Mutating a nanobody against a Bacteroidota acylphosphatase

Target acylphosphatase: MTALQITISGRVQGVGFRYYIFRAAQELRIKGIIKNLPDGKVYIEAEGDPQNIEIFLEKCREGPPLAYVTHIHITECLPSGYNDFRVAYGY

Starting nanobody (VHH, 122 residues): EVQLQASGGGLVQAGGSLRLSCAASGSSFRIYVMAWYRQSPGKERELVAKSTYGINSYADSVKGRFTISNDAAKNTVDLQMNSLKPEDTAVYYCNAQAAYYGRGTIDIIIVWGQGTQVTVSS

The site comprised a target strand from Y68 to E76, a helix carrying E58, R61 and E62, and the loop between them, including P65. The nanobody's CDR3 lay along that strand, with G104, I106, I108 and I110 making backbone hydrogen bonds to the target's E76, I74, I72 and T70, respectively. Numbering is sequential along each chain, with no antibody scheme applied. All structures and binding effects here came from computer modelling, and none was measured. Each step mutated the best design so far, which I call the parent sequence.

Step 1 changed T to A at position 105, I to T at 106 and D to Y at 107, all in CDR3. Relative to the parent sequence, predicted binding deteriorated sharply. T105 had rested on the target's H73, I106 on its I74, and D107 had hydrogen bonded to its H71 and H73. The variant could not be placed reliably, and no single mutation could be blamed.

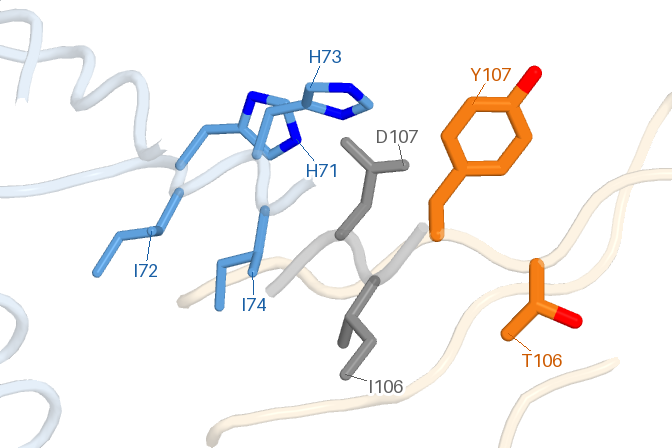
D107Y and I106T overlaid on the parent's pose near target H71 to I74, with old side chains gray, new ones orange and target residues blue. The close-ups each come from a single predicted structure, whose polar contacts are dashed; the discussion ignores those that don't recur across predictions.

Step 2 combined Y to F at position 32 (CDR1), Y to G at 53 (CDR2) and I to L at 110 (CDR3). The way I see it, this was a predicted gain for binding. F32 packed against the target's R61, which Y32 had only grazed. L110 kept the backbone bond to target T70 and traded contact with V69 and I72 for Y68. Position 53 had no lasting contact either way, while binder K50 gained a salt bridge to target E62. The credit could not be divided, and all three mutations were carried forward.

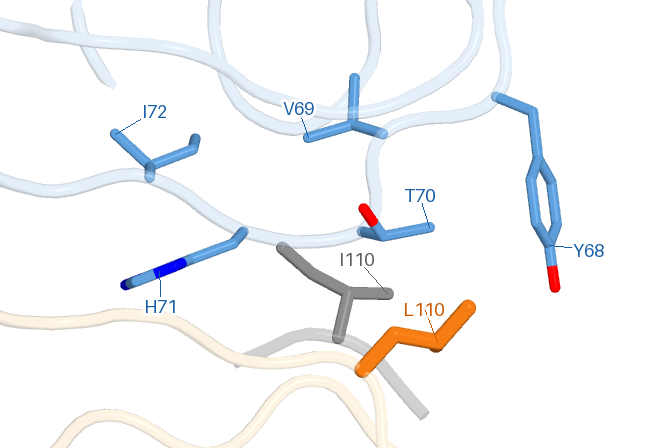
I110L beside target residues Y68 to I72.

Step 3 made T to V at position 105, I to L at 106 and D to T at 107. Against the target, this form was predicted to perform far worse than the parent sequence. No dependable pose emerged. The first two swaps were fairly conservative, so I suspected the loss of the carboxylate between the target's H71 and H73, though this step did not isolate it.

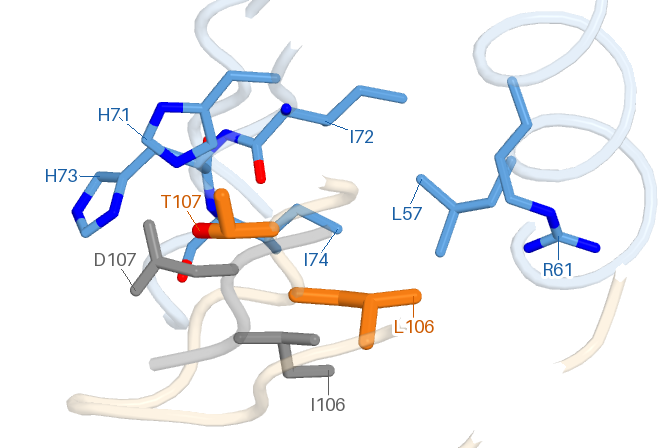
I106L and D107T overlaid on the parent's pose, with target L57, R61 and H71 to I74.

Step 4 introduced T to E at position 52 in CDR2, and what came out was a large improvement in predicted binding. T52 had made no consistent contact, whereas the longer, negatively charged glutamate formed a salt bridge with the target's R61, the likely source of the gain. Nearby, binder K50 lost its bridge to target E62, framework Y37 hydrogen bonded to that residue instead, and framework E44 settled against target P65. E52 joined the parent sequence.

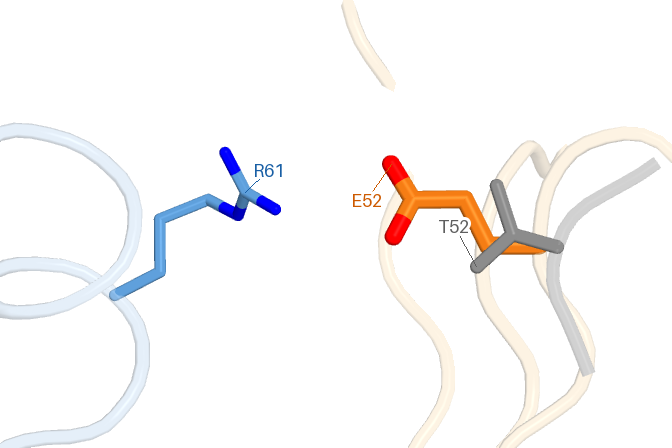
T52E and target R61, with the old binder overlaid on the new pose.

Step 5 changed E to S at position 52, I to V at 108 and L to Y at 110. Modelled binding fell far below that of the parent sequence. Serine gave up the salt bridge to target R61, and the shorter valine no longer packed on that arginine. Y110 hydrogen bonded to R61's backbone, but binder Y37 and E44 lost their contacts with target E62 and P65. Given step 4, the missing bridge probably contributed.

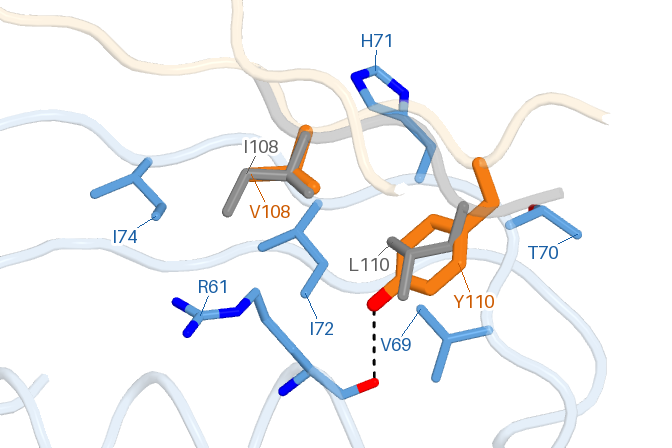
L110Y and I108V with target R61, V69 to I72, and I74.

Step 6 was L to G at position 110 alone, which I read as a heavy loss for predicted binding. In the parent sequence, the leucine lay against the target's R61, V69, T70 and I72, and with glycine the model found no convincing pose. Removing the side chain presumably both emptied that patch and loosened the backbone that paired with T70.

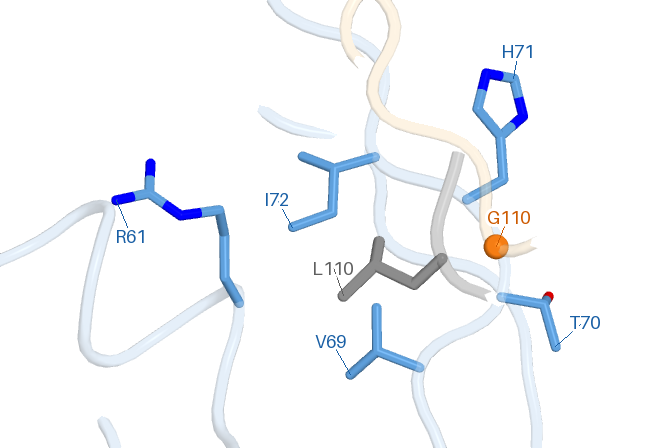
L110G with target R61 and V69 to I72.

Step 7 made G to S at position 104, I to Y at 106 and L to I at 110. This form was expected to bind worse than the parent sequence. All three positions kept their backbone bonds, and Y106 still lay on target I74. However, I110 lacked leucine's contact with target R61, and framework R45 lost a salt bridge to target E62. Isoleucine branches closer to the backbone and may have fitted less well, but the other mutations could also have mattered.

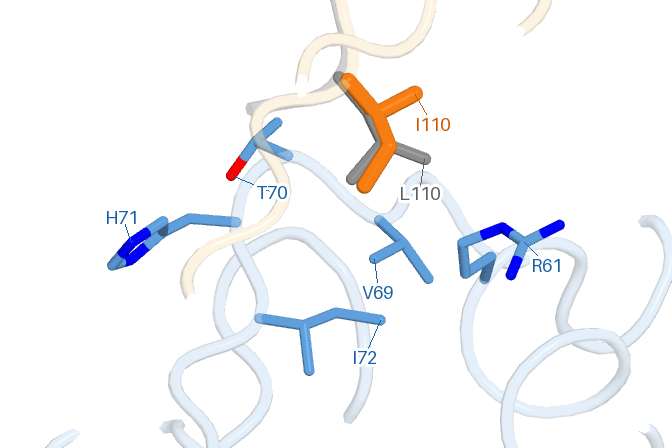
L110I with target R61 and V69 to I72.

Step 8 put in F to Y at position 32, and the result was a decline in predicted binding. Phenylalanine had packed on the target's R61, while tyrosine made no stable contact. The only chemical difference was a hydroxyl, so I inferred that the ring sat better there without a polar tip. This suggested that F32 had supplied some of the gain in step 2.

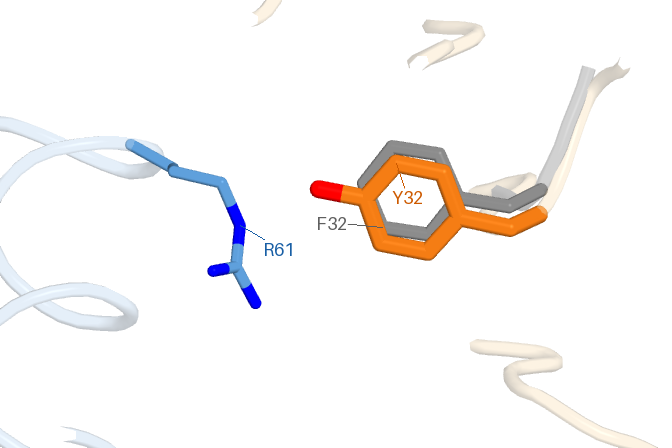
F32Y next to target R61.

Step 9 changed D to M at position 107, I to W at 109 and L to I at 110. Compared with the parent sequence, computed binding deteriorated severely. Methionine still lay against the target's H71 and H73 but lost aspartate's hydrogen bonds to them. W109 touched H71 as isoleucine had, and I110 stopped packing on target T70 and I72. Binder Y37 and E44 also came away from target E62 and P65, leaving several plausible causes.

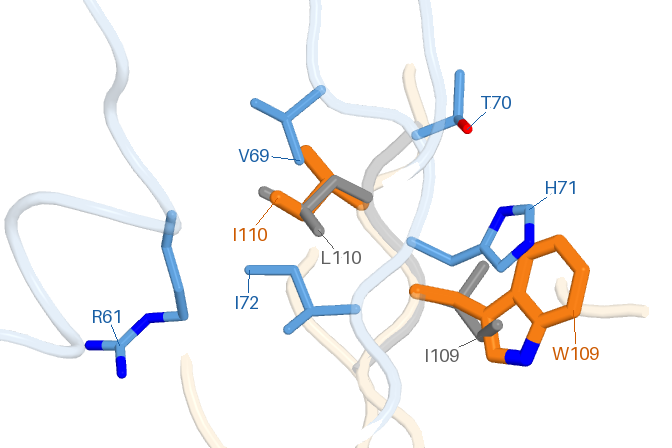
L110I and I109W with target R61 and V69 to I72.

Step 10 was D to E at position 107, and as I see it this was a non-event for predicted binding. Glutamate kept the hydrogen bonds to the target's H71 and H73, although it no longer packed on H71. The histidines apparently accepted a carboxylate at either length. The parent sequence kept D107.

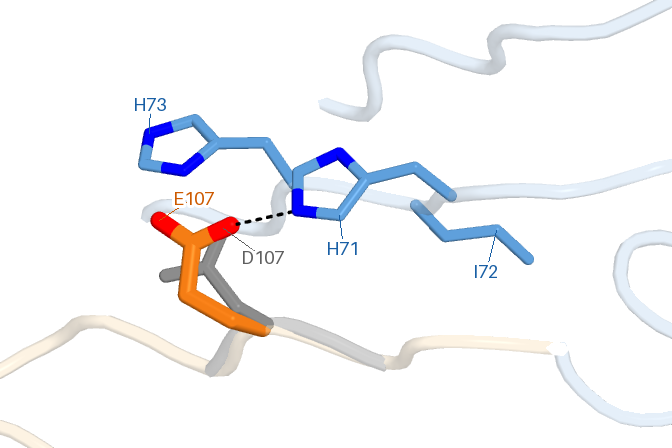
D107E with target H71, I72 and H73.

Step 11 made I to W at position 106. Against the target, the tryptophan form did worse in the model than the parent sequence. The big ring kept contact with target I74 and reached L4 and E76 too, but framework R45 lost its hold on target E62 and P65. Extra bulk at one end of the interface may have shifted the binder at the other, so touching more residues locally was no guarantee of a better fit.

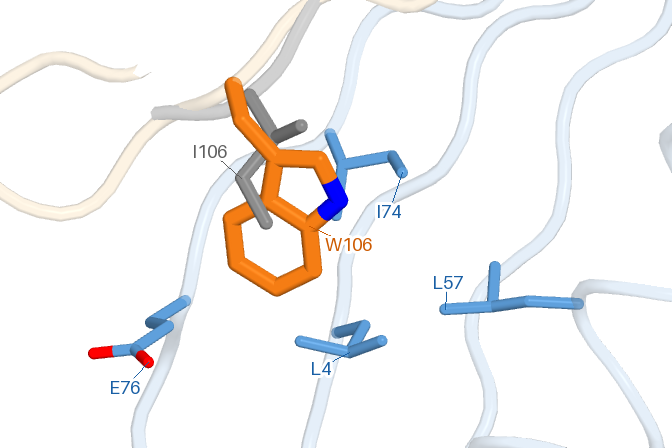
I106W with target L4, L57, I74 and E76.

Step 12 introduced D to Y at position 107 by itself, and predicted binding dropped steeply. A small acid that had hydrogen bonded to the target's H71 and H73 became a bulky, neutral ring, and the pose became uncertain. Together with the tolerated glutamate, this pointed to a preference for a carboxylate. This mutation alone could have accounted for step 1.

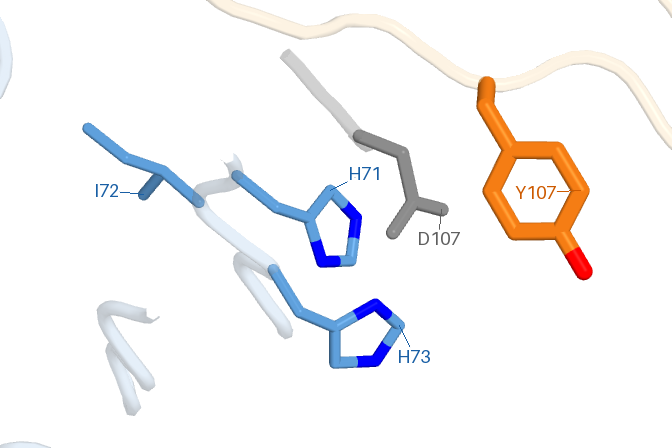
D107Y overlaid on the parent's pose, with target H71, I72 and H73.

Step 13 changed Y to P at position 101 in CDR3. Relative to the parent sequence, predicted binding improved. Neither residue had a persistent contact with the target, so direct contacts did not explain it. Elsewhere, binder Q97, T105 and L110 gained packing on target R61, T75 and H71, respectively. Proline restricts the backbone and might have held the loop in a useful shape, though that is only a guess. P101 was carried forward.

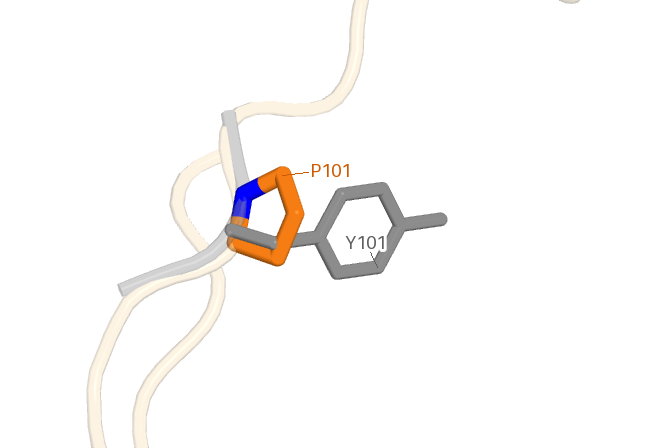
Y101P, with no target residue near enough to be drawn.

Step 14 tried F to Y at position 32 on this new parent sequence, and I count it a predicted loss for binding. Tyrosine only brushed the target's R61, where phenylalanine had packed against it. The agreement with step 8 strengthened the case for leaving the hydroxyl off.

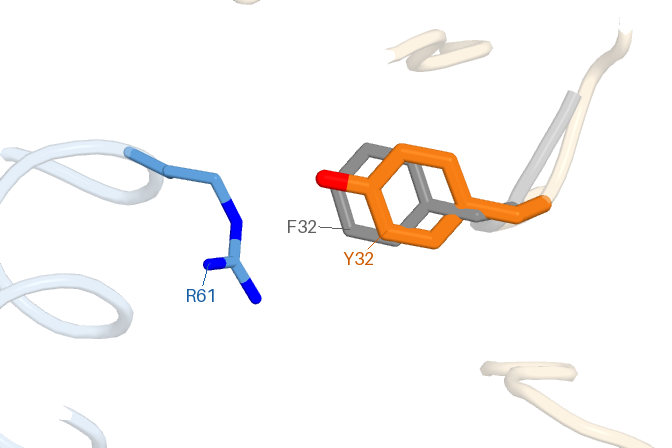
F32Y beside target R61.

Step 15 combined F to H at position 32, I to T at 106 and I to D at 108. This form was predicted to perform much worse than the parent sequence, and its placement on the target was unreliable. All three mutations made hydrophobic side chains more polar, and F32 and I108 had both packed on target R61. An acid at 108 might have seemed a natural partner for arginine, but in this combination it offered no rescue.

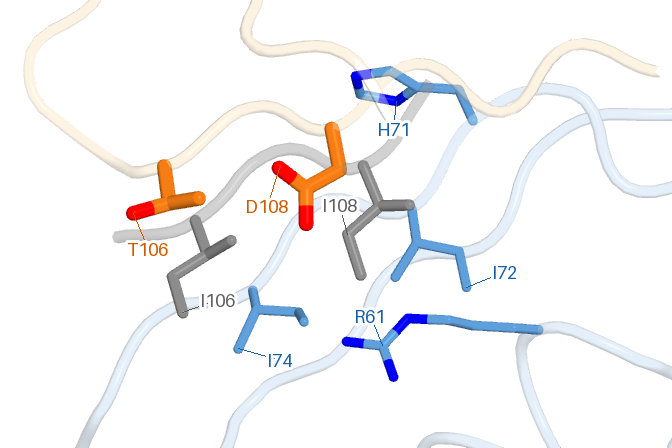
I108D and I106T with target R61, H71, I72 and I74.

Step 16 brought in G to D at position 104, T to H at 105 and D to M at 107, which gave a large decline in modelled binding. G104 had paired with the backbone of target E76, and T105 had lain on H73 and T75. No trustworthy pose remained. An acid near E76 could have been repelled, and the carboxylate facing the target's histidines was gone again, but these effects could not be separated.

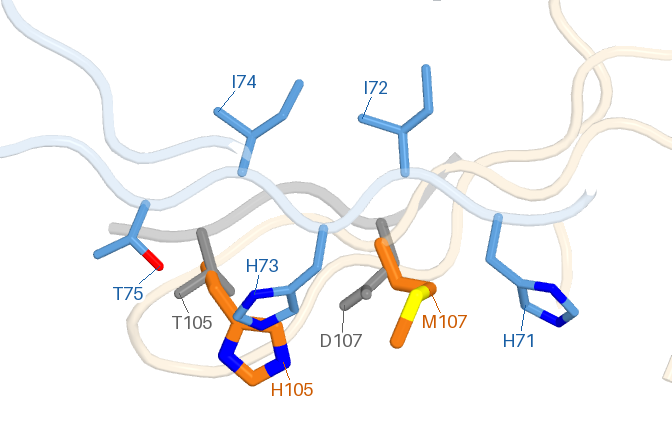
D107M and T105H with target residues H71 to T75.

Step 17 was L to F at position 110. Predicted binding deteriorated greatly relative to the parent sequence. Phenylalanine kept the backbone bond to target T70 and most of the packing, exchanging H71 for I72. Yet binder Y37 and E44 lost target E62 and P65, as they had in the variant with tyrosine here in step 5. The larger ring may have propped the framework away from the target.

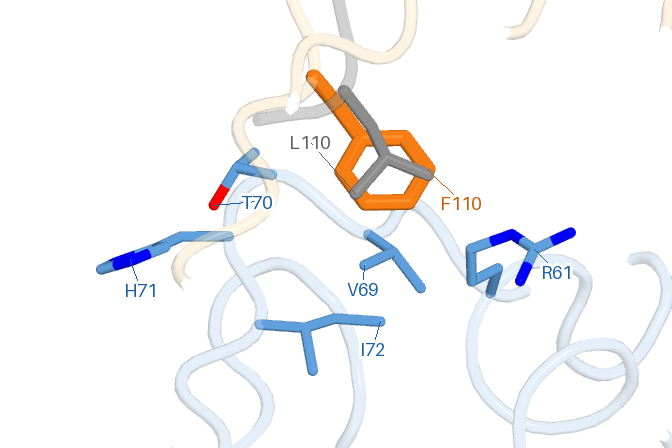
L110F with target R61 and V69 to I72.

Step 18 made L to A at position 110, to my eye a major loss for predicted binding. The model could not settle on a pose. A methyl group was presumably too small to replace leucine's packing on target R61, V69, T70 and H71. Since alanine is less flexible than glycine, this suggested that missing bulk had mattered in step 6 too.

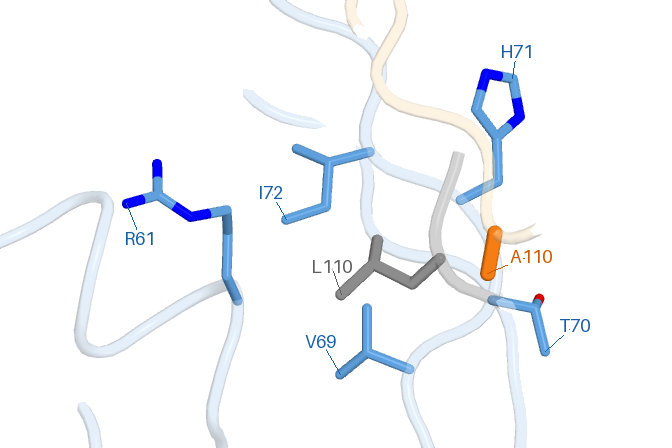
L110A with target R61 and V69 to I72.

Step 19 changed V to M at position 33 in CDR1. This form was predicted to perform about on a par with the parent sequence. Valine had only skimmed target R61, and methionine made no lasting contact. A close approach of like charges, binder E52 and target E58, disappeared without evident benefit. V33 stayed.

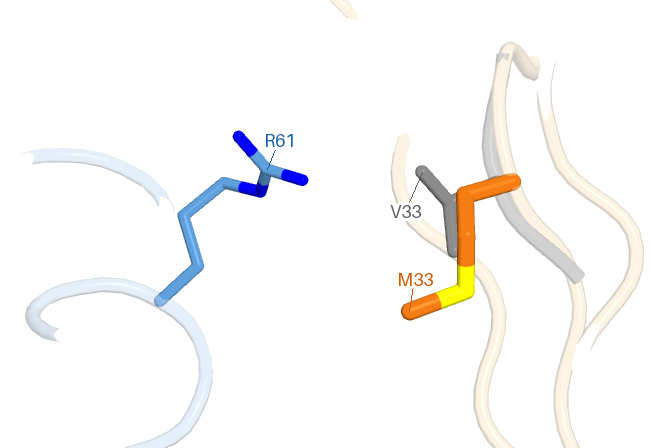
V33M near target R61.

The best design overall came from step 13 and was predicted to bind far better than the start, with a confidently modelled interface. It carried Y to F at position 32, T to E at 52, Y to G at 53, Y to P at 101 and I to L at 110.

Final nanobody: EVQLQASGGGLVQAGGSLRLSCAASGSSFRIFVMAWYRQSPGKERELVAKSEGGINSYADSVKGRFTISNDAAKNTVDLQMNSLKPEDTAVYYCNAQAAYPGRGTIDIILVWGQGTQVTVSS

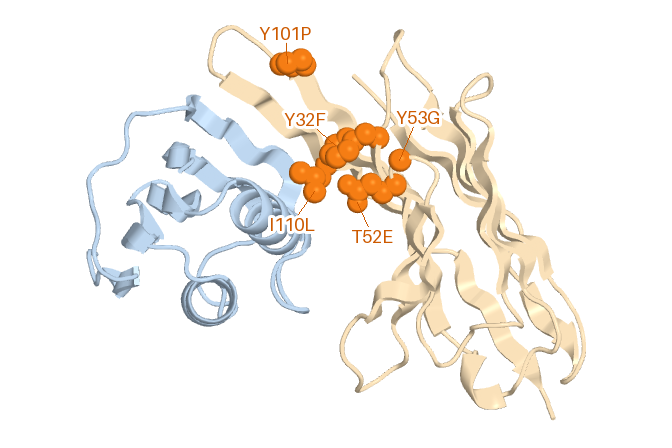
The whole final complex, with the target pale blue, the binder pale orange and side chains that differ from the start as orange spheres.

The predictions favored a binder whose CDR3 paired with the target's strand through positions 104, 106, 108 and 110 while other side chains surrounded the target's R61. That arginine was best served by glutamate at binder position 52 and phenylalanine at 32, with I108 packed alongside. The target's H71 and H73 favored an acid at 107, either aspartate or glutamate. Position 110 favored a medium-sized aliphatic residue, with leucine in the best design, although its edge over isoleucine was never isolated. Proline at 101 helped without direct contact.

The things to avoid, by these predictions, were tyrosine at 32 or 107, tryptophan at 106, and either tiny or aromatic residues at 110. Several weaker variants also lost contacts from framework Y37, E44 or R45 to the target's E62 and P65, so those looked worth preserving whenever CDR3 was changed.